User: The target is importin subunit beta-1 from Mesangiospermae.

Target sequence: MFVMPMLQSAAELSAHTSEADDEKLEYTNLLRNGILEAYSGIFQGIKNSTKTQLLIPHALHILQFLHSIYMEKDMDDVVMKTAIGVLGDLADTLGSNASSLFQQSLSSRDILSECLSSEDHLIKESAEWARLAIGRAIYV

Starting nanobody, numbered sequentially: QLQLVESGGGLVQAGGSLRLSCTASGSAGSMGWFRQGPGKEREFVAYILILRGNTYYADSVKGRFTISRDNAKNTLYLQMNSLKSEDTAVYYCAAVDHERGFENVWGKGTRVTVSS

Predicted starting complex, target first:
């Protein structure tokens, strides 16, 4: 069973919740983090396999999801740490197949720049790894 | 729908200067400049982060190019000094559109030719 359509549907649903209600925001952030961790698990499971080509059609959905999280006011630190990790995982897994995508993406540059400037050292550490992974995708 | 219109391109001698402008017809997030030289892929030149105002430059243009933004006029600028022949390219303005999502919105480009 291929899980990518289910993750895409869940990601799209979570993008429509912009609430002042603390309980709904907390649930939305838990959902977002779960989706991000599922993506990371998929990337780890297929890395260095011939199946990495199967991710190419999904790369834009995943990047759109990361963008929607980044655009949220009062962004949750746990979600942000996981999101920057997924950005790095995507670059690391796709390698040179993502070179043009990452070279041209202003959204990815925004996300990376914000996380590299974070006062949270865990976010900053994850962002440094993501920067290196993106660099390898662009320049290899 | 956000639209971007570049201007200010032209022919300039090596060592000279040129200032590009990009006017946005809507609410834009972070903005930047890219360029495409003859026979090359489009490459990053510079951008400004909308929320914090930080600037970032490609290594090939650091110290020679300056990006700035006039929020009152909704206009992005690229001041290009000490121009070299390898700076010859079509320069594209790009922006993040908060309503459109991940993909950049692009202008149509303005041509810069640096002659020796």
């Amino acid at each position: 069973m291929f899980v990518m359509p289910m993750l895409q549907s869940a990601a799209e649903l979570s993008a429509h919740t912009s609430e002042a209600d603390d309980e709904k925001l907390e649930y939305t952030n838990l959902l977002r983090n779960g989706i991000l961790e599922a993506y990371s698990g998929i990337f780890q499971g297929i890395k260095n396999s011939t199946k990495t080509q199967l991710l190419i059609p999904h790369a834009l959905h995943i990047l759109q999801f990361l963008h929607s999280i980044y655009m949220e006011k009062d962004m949750d630190d746990v979600v942000m740490k996981t999101a920057i990790g997924v950005l790095g995982d995507l670059a690391d897994t796709l390698g040179s197949n993502a070179s043009s995508l990452f070279q041209q993406s202003l959204s990815s540059r925004d996300i990376l720049s914000e996380c590299l400037s974070s006062e949270d050292h865990l976010i900053k550490e994850s962002a440094e790894w993501a920067r290196l992974a993106i660099g390898r995708a662009i320049y290899v | 729908q956000l639209q971007l219109v570049e201007s200010g391109g032209g022919l300039v001698q090596a060592g000279g200067s040129l200032r590009l402008s990009c006017t946005a017809s809507g609410s834009a997030g972070s903005m930047g400049w890219f360029r495409q030289g003859p026979g090359k892929e489009r490459e990053f030149v510079a951008y400004i982060l909308i929320l914090r105002g930080n600037t970032y430059y490609a290594d090939s243009v650091k110290g020679r190019f300056t990006i700035s933004r006039d929020n009152a006029k909704n206009t992005l600028y690229l001041q290009m000094n000490s121009l070299k022949s390898e700076d010859t390219a079509v320069y594209y303005c790009a922006a993040v559109d908060h309503e459109r999502g991940f993909e950049n919105v692009w202008g149509k480009g303005t041509r810069v030719t640096v002659s020796s």

Reply: All structures and outcomes here come from computation, and none has been measured in an experiment.

User: What does L49G/I50W/Y56N do? Binder Leu49 rests on target Asp110, while Ile50 and Tyr56 have no steady partner.

Reply: This mutant ranks far higher and becomes the parent sequence. The new residues only graze the target, but their neighbours adjust. Binder Tyr47 trades contacts with target Leu106, the Arg109 backbone and Ser113 for a hydrogen bond to Asp110. Binder Leu51 meets target Glu114, and Asn54 bonds to target Ser113. The loop may settle better, though no single mutation can be credited.

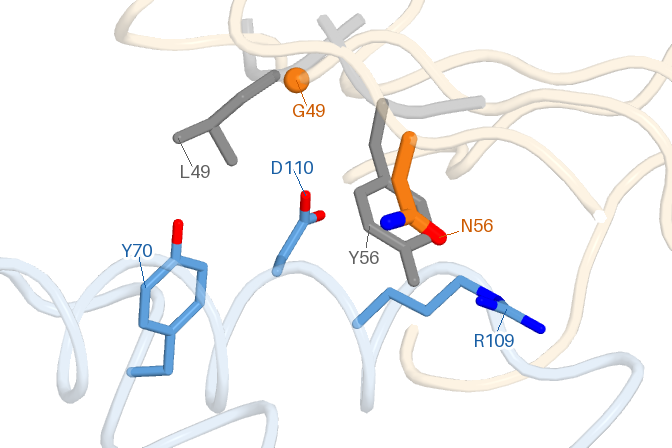
L49G and Y56N, with old side chains gray, new ones orange, and target Tyr70, Arg109 and Asp110 blue. Throughout, dashed lines are the polar contacts of just the one model drawn; the text goes by what most predictions agree on, which may be fewer bonds.

User: And N104S? Binder Asn104 hydrogen-bonds to the backbone of target Gln104 and Leu106, and leans on Leu106.

Reply: It ranks lower. Serine hardly reaches either residue, so it is probably too short to keep those bonds.

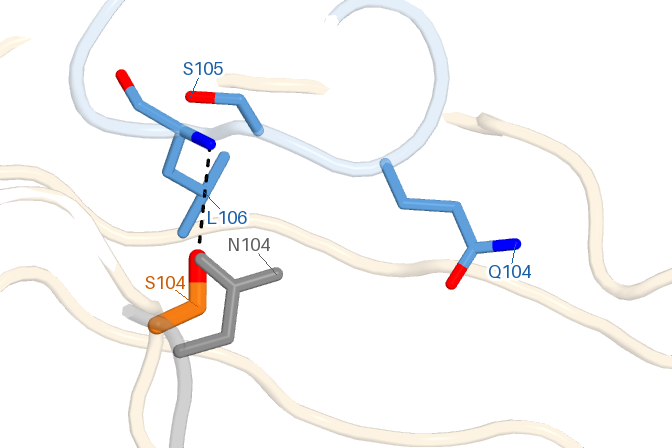
N104S beside target Gln104, Ser105 and Leu106.

User: What about G101L? The backbone of binder Gly101 bonds to target His67.

Reply: Leucine ranks lower. That bond survives, but binder Phe102 loses its backbone bond to target Gln64, and Asn104 its bond to target Leu106. A side chain here may distort a loop that relies on glycine's flexibility.

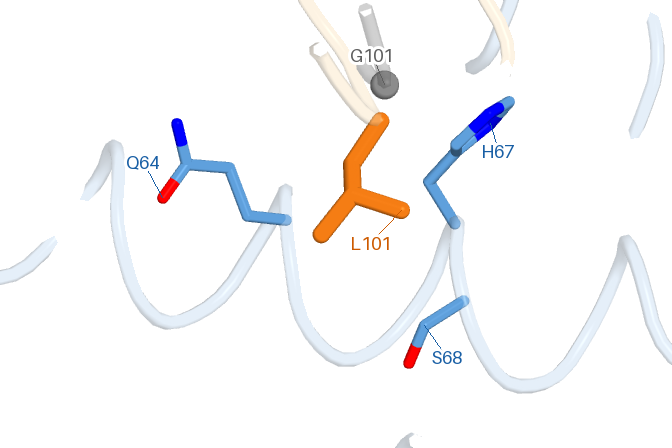
G101L near target Gln64, His67 and Ser68.

User: Binder Ser30 hydrogen-bonds to target Asp110. How does S30T fare?

Reply: It ranks higher and is carried forward. Threonine keeps the bond and also packs against Asp110, plausibly through its extra methyl group. Binder Tyr47 regains target Leu106 and the Arg109 backbone, although a few other contacts lapse.

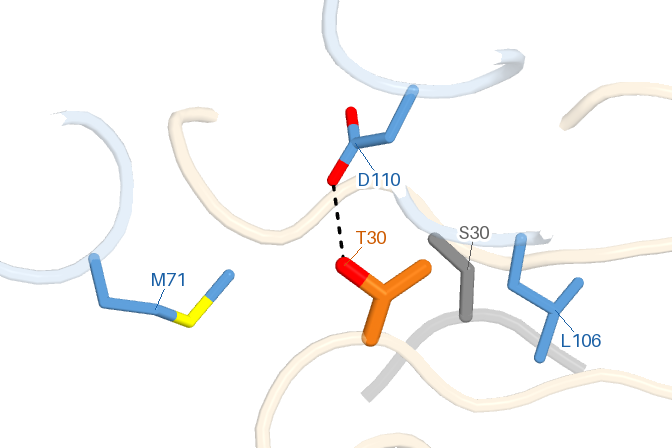
S30T with target Met71, Leu106 and Asp110.

User: What happens with G49K, where binder Gly49 just brushes target Asp110?

Reply: The mutant ranks far lower, and no reliable binding arrangement is predicted. Lysine might seem a natural partner for aspartate, but there may be no room for so long a side chain in this parent sequence.

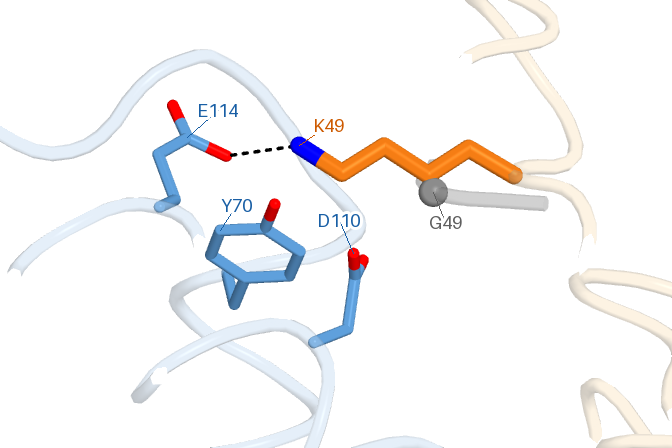
G49K with target Tyr70, Asp110 and Glu114.

User: And V96R? Binder Val96 now lies against target His67.

Reply: This also ranks far lower, with no trustworthy placement on the target. A long, charged residue probably fits poorly where the compact, nonpolar valine sits.

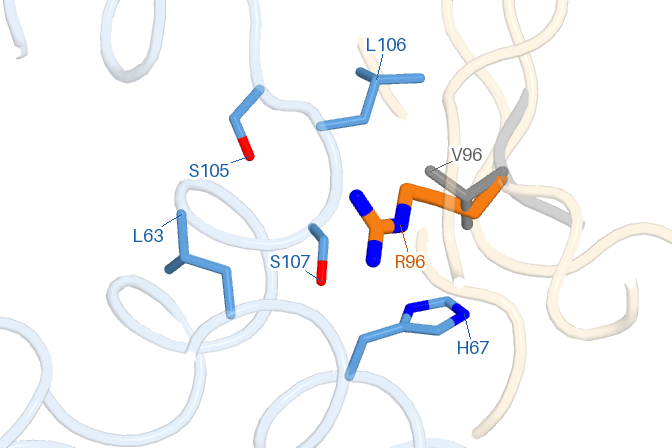
V96R laid onto the parent's pose, with target Leu63, His67, Ser105, Leu106 and Ser107.

User: Binder Met31 only grazes target Leu106. What does M31W do?

Reply: The ranking is about the same, so the parent sequence stays. Tryptophan makes equally little contact, suggesting a peripheral position, and added packing by binder Thr30 and Val96 brings no clear benefit.

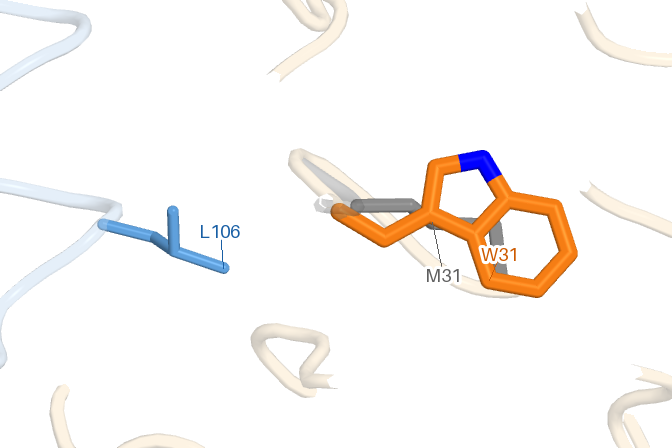
M31W beside target Leu106.

User: What about W50V/V96L/G101I? In the parent sequence, binder Trp50 lies across target Tyr70, Met71 and Lys73, with hydrogen bonds to the Met71 backbone and Asp110. Val96 and Gly101 both contact target His67.

Reply: Together they rank far lower. Val50 keeps only target Met71, while Leu96 packs against target His67, Leu106 and Ser107. Ile101 touches target Gln64 and His67 but lacks the backbone bond. Losing the broad indole ring is a plausible cost, though the effects cannot be separated.

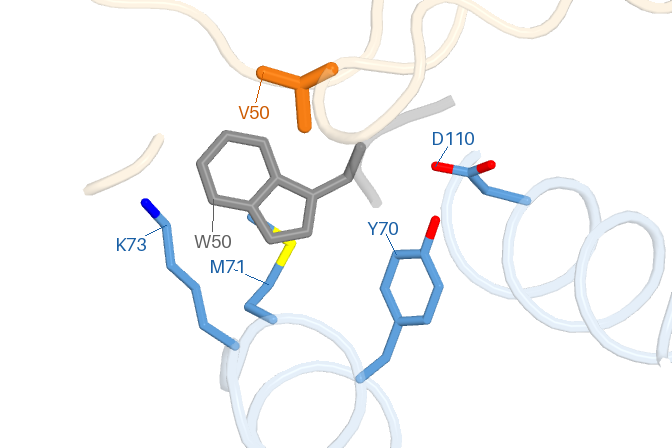
W50V with target Tyr70, Met71, Lys73 and Asp110.

User: And M31Y/E99N/G101L? Binder Met31 and Glu99 skim target Leu106 and His16 respectively, and Gly101 bonds to target His67.

Reply: This combination ranks far lower, and the nanobody docks differently. Leu101 now lies along target Gln103 to Leu106 and Arg109, while Tyr31 and Asn99 hardly engage. G101L ranks lower alone in an earlier parent sequence, so it may contribute.

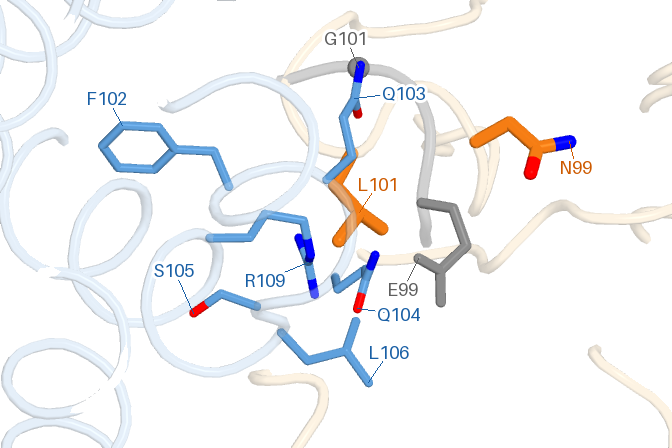
G101L and E99N, with the old binder laid onto the new pose, near target Phe102 to Leu106 and Arg109.

User: Binder Asp97 bonds to target His67 through its backbone. How does D97N compare?

Reply: It ranks lower. The bond remains, and binder Thr30 and Val96 even gain packing, so the contacts do not explain the drop.

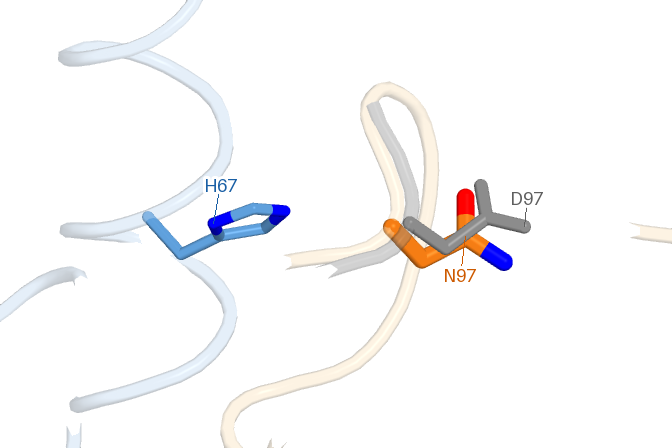
D97N beside target His67.

User: What about F102R? Binder Phe102 sits among target Leu63, Gln64, His67, Leu101 and Ser107, with a backbone bond to Gln64.

Reply: It ranks about level with the parent sequence and is not kept. Arginine retains only a glancing contact with Gln64, and binder Trp50 and Leu51 lose some contacts too. However, binder Glu103 gains hydrogen bonds to target Ser105 and Ser107, which may compensate.

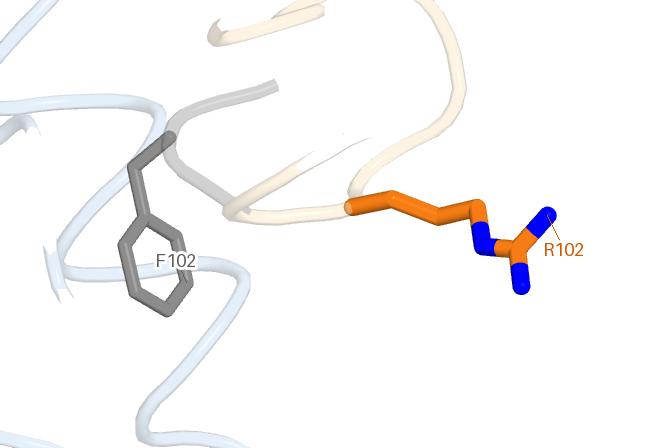
F102R, with the old binder laid onto the new pose and no target residue close enough to draw.

User: And N54S? Binder Asn54 now only brushes target Ser113 and Glu114.

Reply: The rank is essentially unchanged, and Asn54 stays. Serine just grazes Glu114, so little seems to depend on which small polar residue sits here.

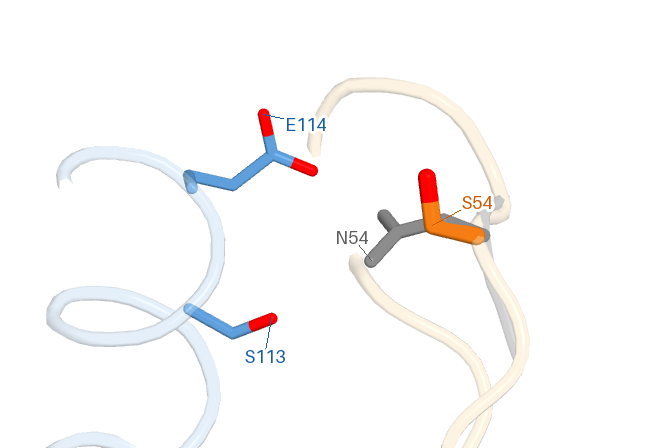
N54S near target Ser113 and Glu114.

User: Binder Glu99 has only marginal contact with target His16. What does E99G do?

Reply: The mutant ranks lower. Glycine has no steady partner, but so small a loss explains little. Extra loop flexibility or the missing charge might matter.

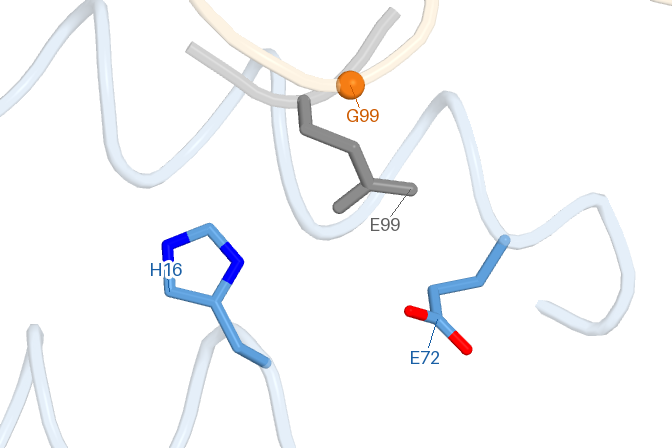
E99G with target His16 and Glu72.

User: How about N104W, at the binder asparagine that bonds to the backbone of target Gln104 and Leu106?

Reply: Tryptophan ranks far lower and yields no dependable model of the complex. Since serine also ranks lower, the site seems to suit asparagine's particular length and amide group.

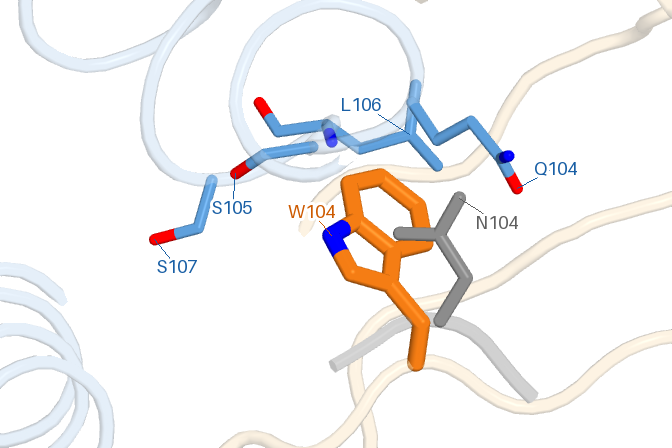
N104W laid onto the parent's pose, with target Gln104 to Ser107.

User: And W50Q/E99N/G101H? Binder Trp50 covers target Tyr70, Met71 and Lys73, Glu99 skims target His16, and Gly101 bonds to target His67.

Reply: These rank far lower, with the nanobody placed differently. Gln50 and Asn99 scarcely touch the target, and His101 rests on target Tyr139. Removing both the indole and the glycine may undo the original fit, but no mutation is isolated.

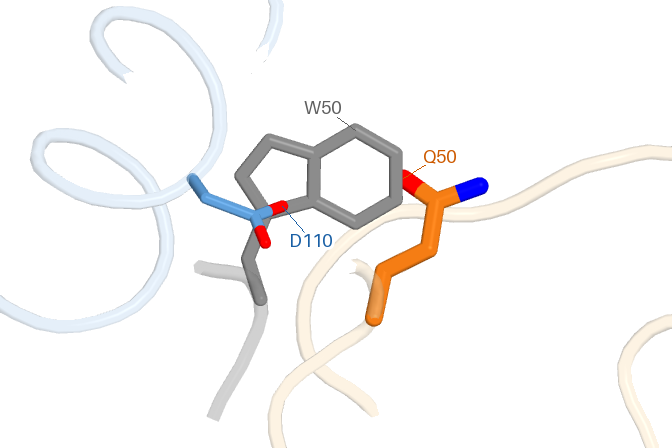
W50Q near target Asp110, with the old binder laid onto the new pose.

User: What does F102Y do? Binder Phe102 contacts target Leu63, Gln64, His67, Leu101 and Ser107.

Reply: Tyrosine ranks higher and joins the parent sequence. It keeps that packing, extends it to target Leu60, Ser105 and Ser108, and hydrogen-bonds to Ser105, Ser108 and the Leu101 backbone, though the backbone bond to Gln64 is gone. Its hydroxyl likely satisfies polar groups bordering an otherwise greasy pocket.

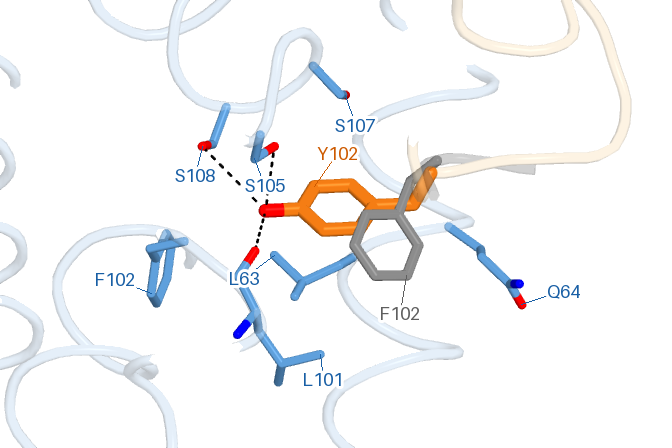
F102Y among target Leu63, Gln64, Leu101, Phe102, Ser105, Ser107 and Ser108.

User: Which design ranks highest overall, and what does this target want?

Reply: The best carries S30T/L49G/I50W/Y56N/F102Y. It ranks far higher than the start and has a confidently predicted interface.

Final sequence: QLQLVESGGGLVQAGGSLRLSCTASGSAGTMGWFRQGPGKEREFVAYIGWLRGNTNYADSVKGRFTISRDNAKNTLYLQMNSLKSEDTAVYYCAAVDHERGYENVWGKGTRVTVSS

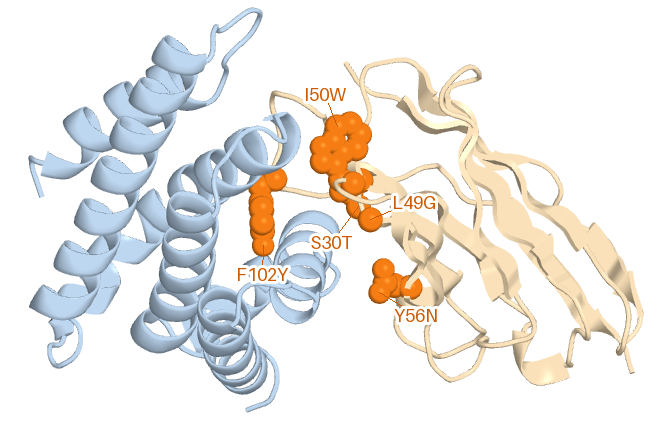
The final complex, with the target pale blue, the binder pale orange and side chains that differ from the start as orange spheres.

The predictions favor two aromatic anchors on the binder: Trp50 over target Tyr70, Met71 and Lys73, and Tyr102 in the pocket lined by target leucines and serines. Tyrosine's benefit is seen on its own, whereas tryptophan's is inferred from combined mutations.

They also favor compact polar residues, with Thr30 against target Asp110 and Asn104 bonded to the backbone of target Gln104 and Leu106. Around target His67, the binder does best keeping Val96, Asp97 and Gly101, along with Glu99 in the same loop. Binder Tyr47 supports the interface along target Leu106, Arg109 and Asp110, and Arg52 forms a salt bridge with target Glu114.

Binder positions 31 and 54 tolerate the single mutations tried. The predictions argue against long, positively charged residues at 49 or 96, bulk at 101, removing the acids at 97 or 99, and shrinking or enlarging Asn104.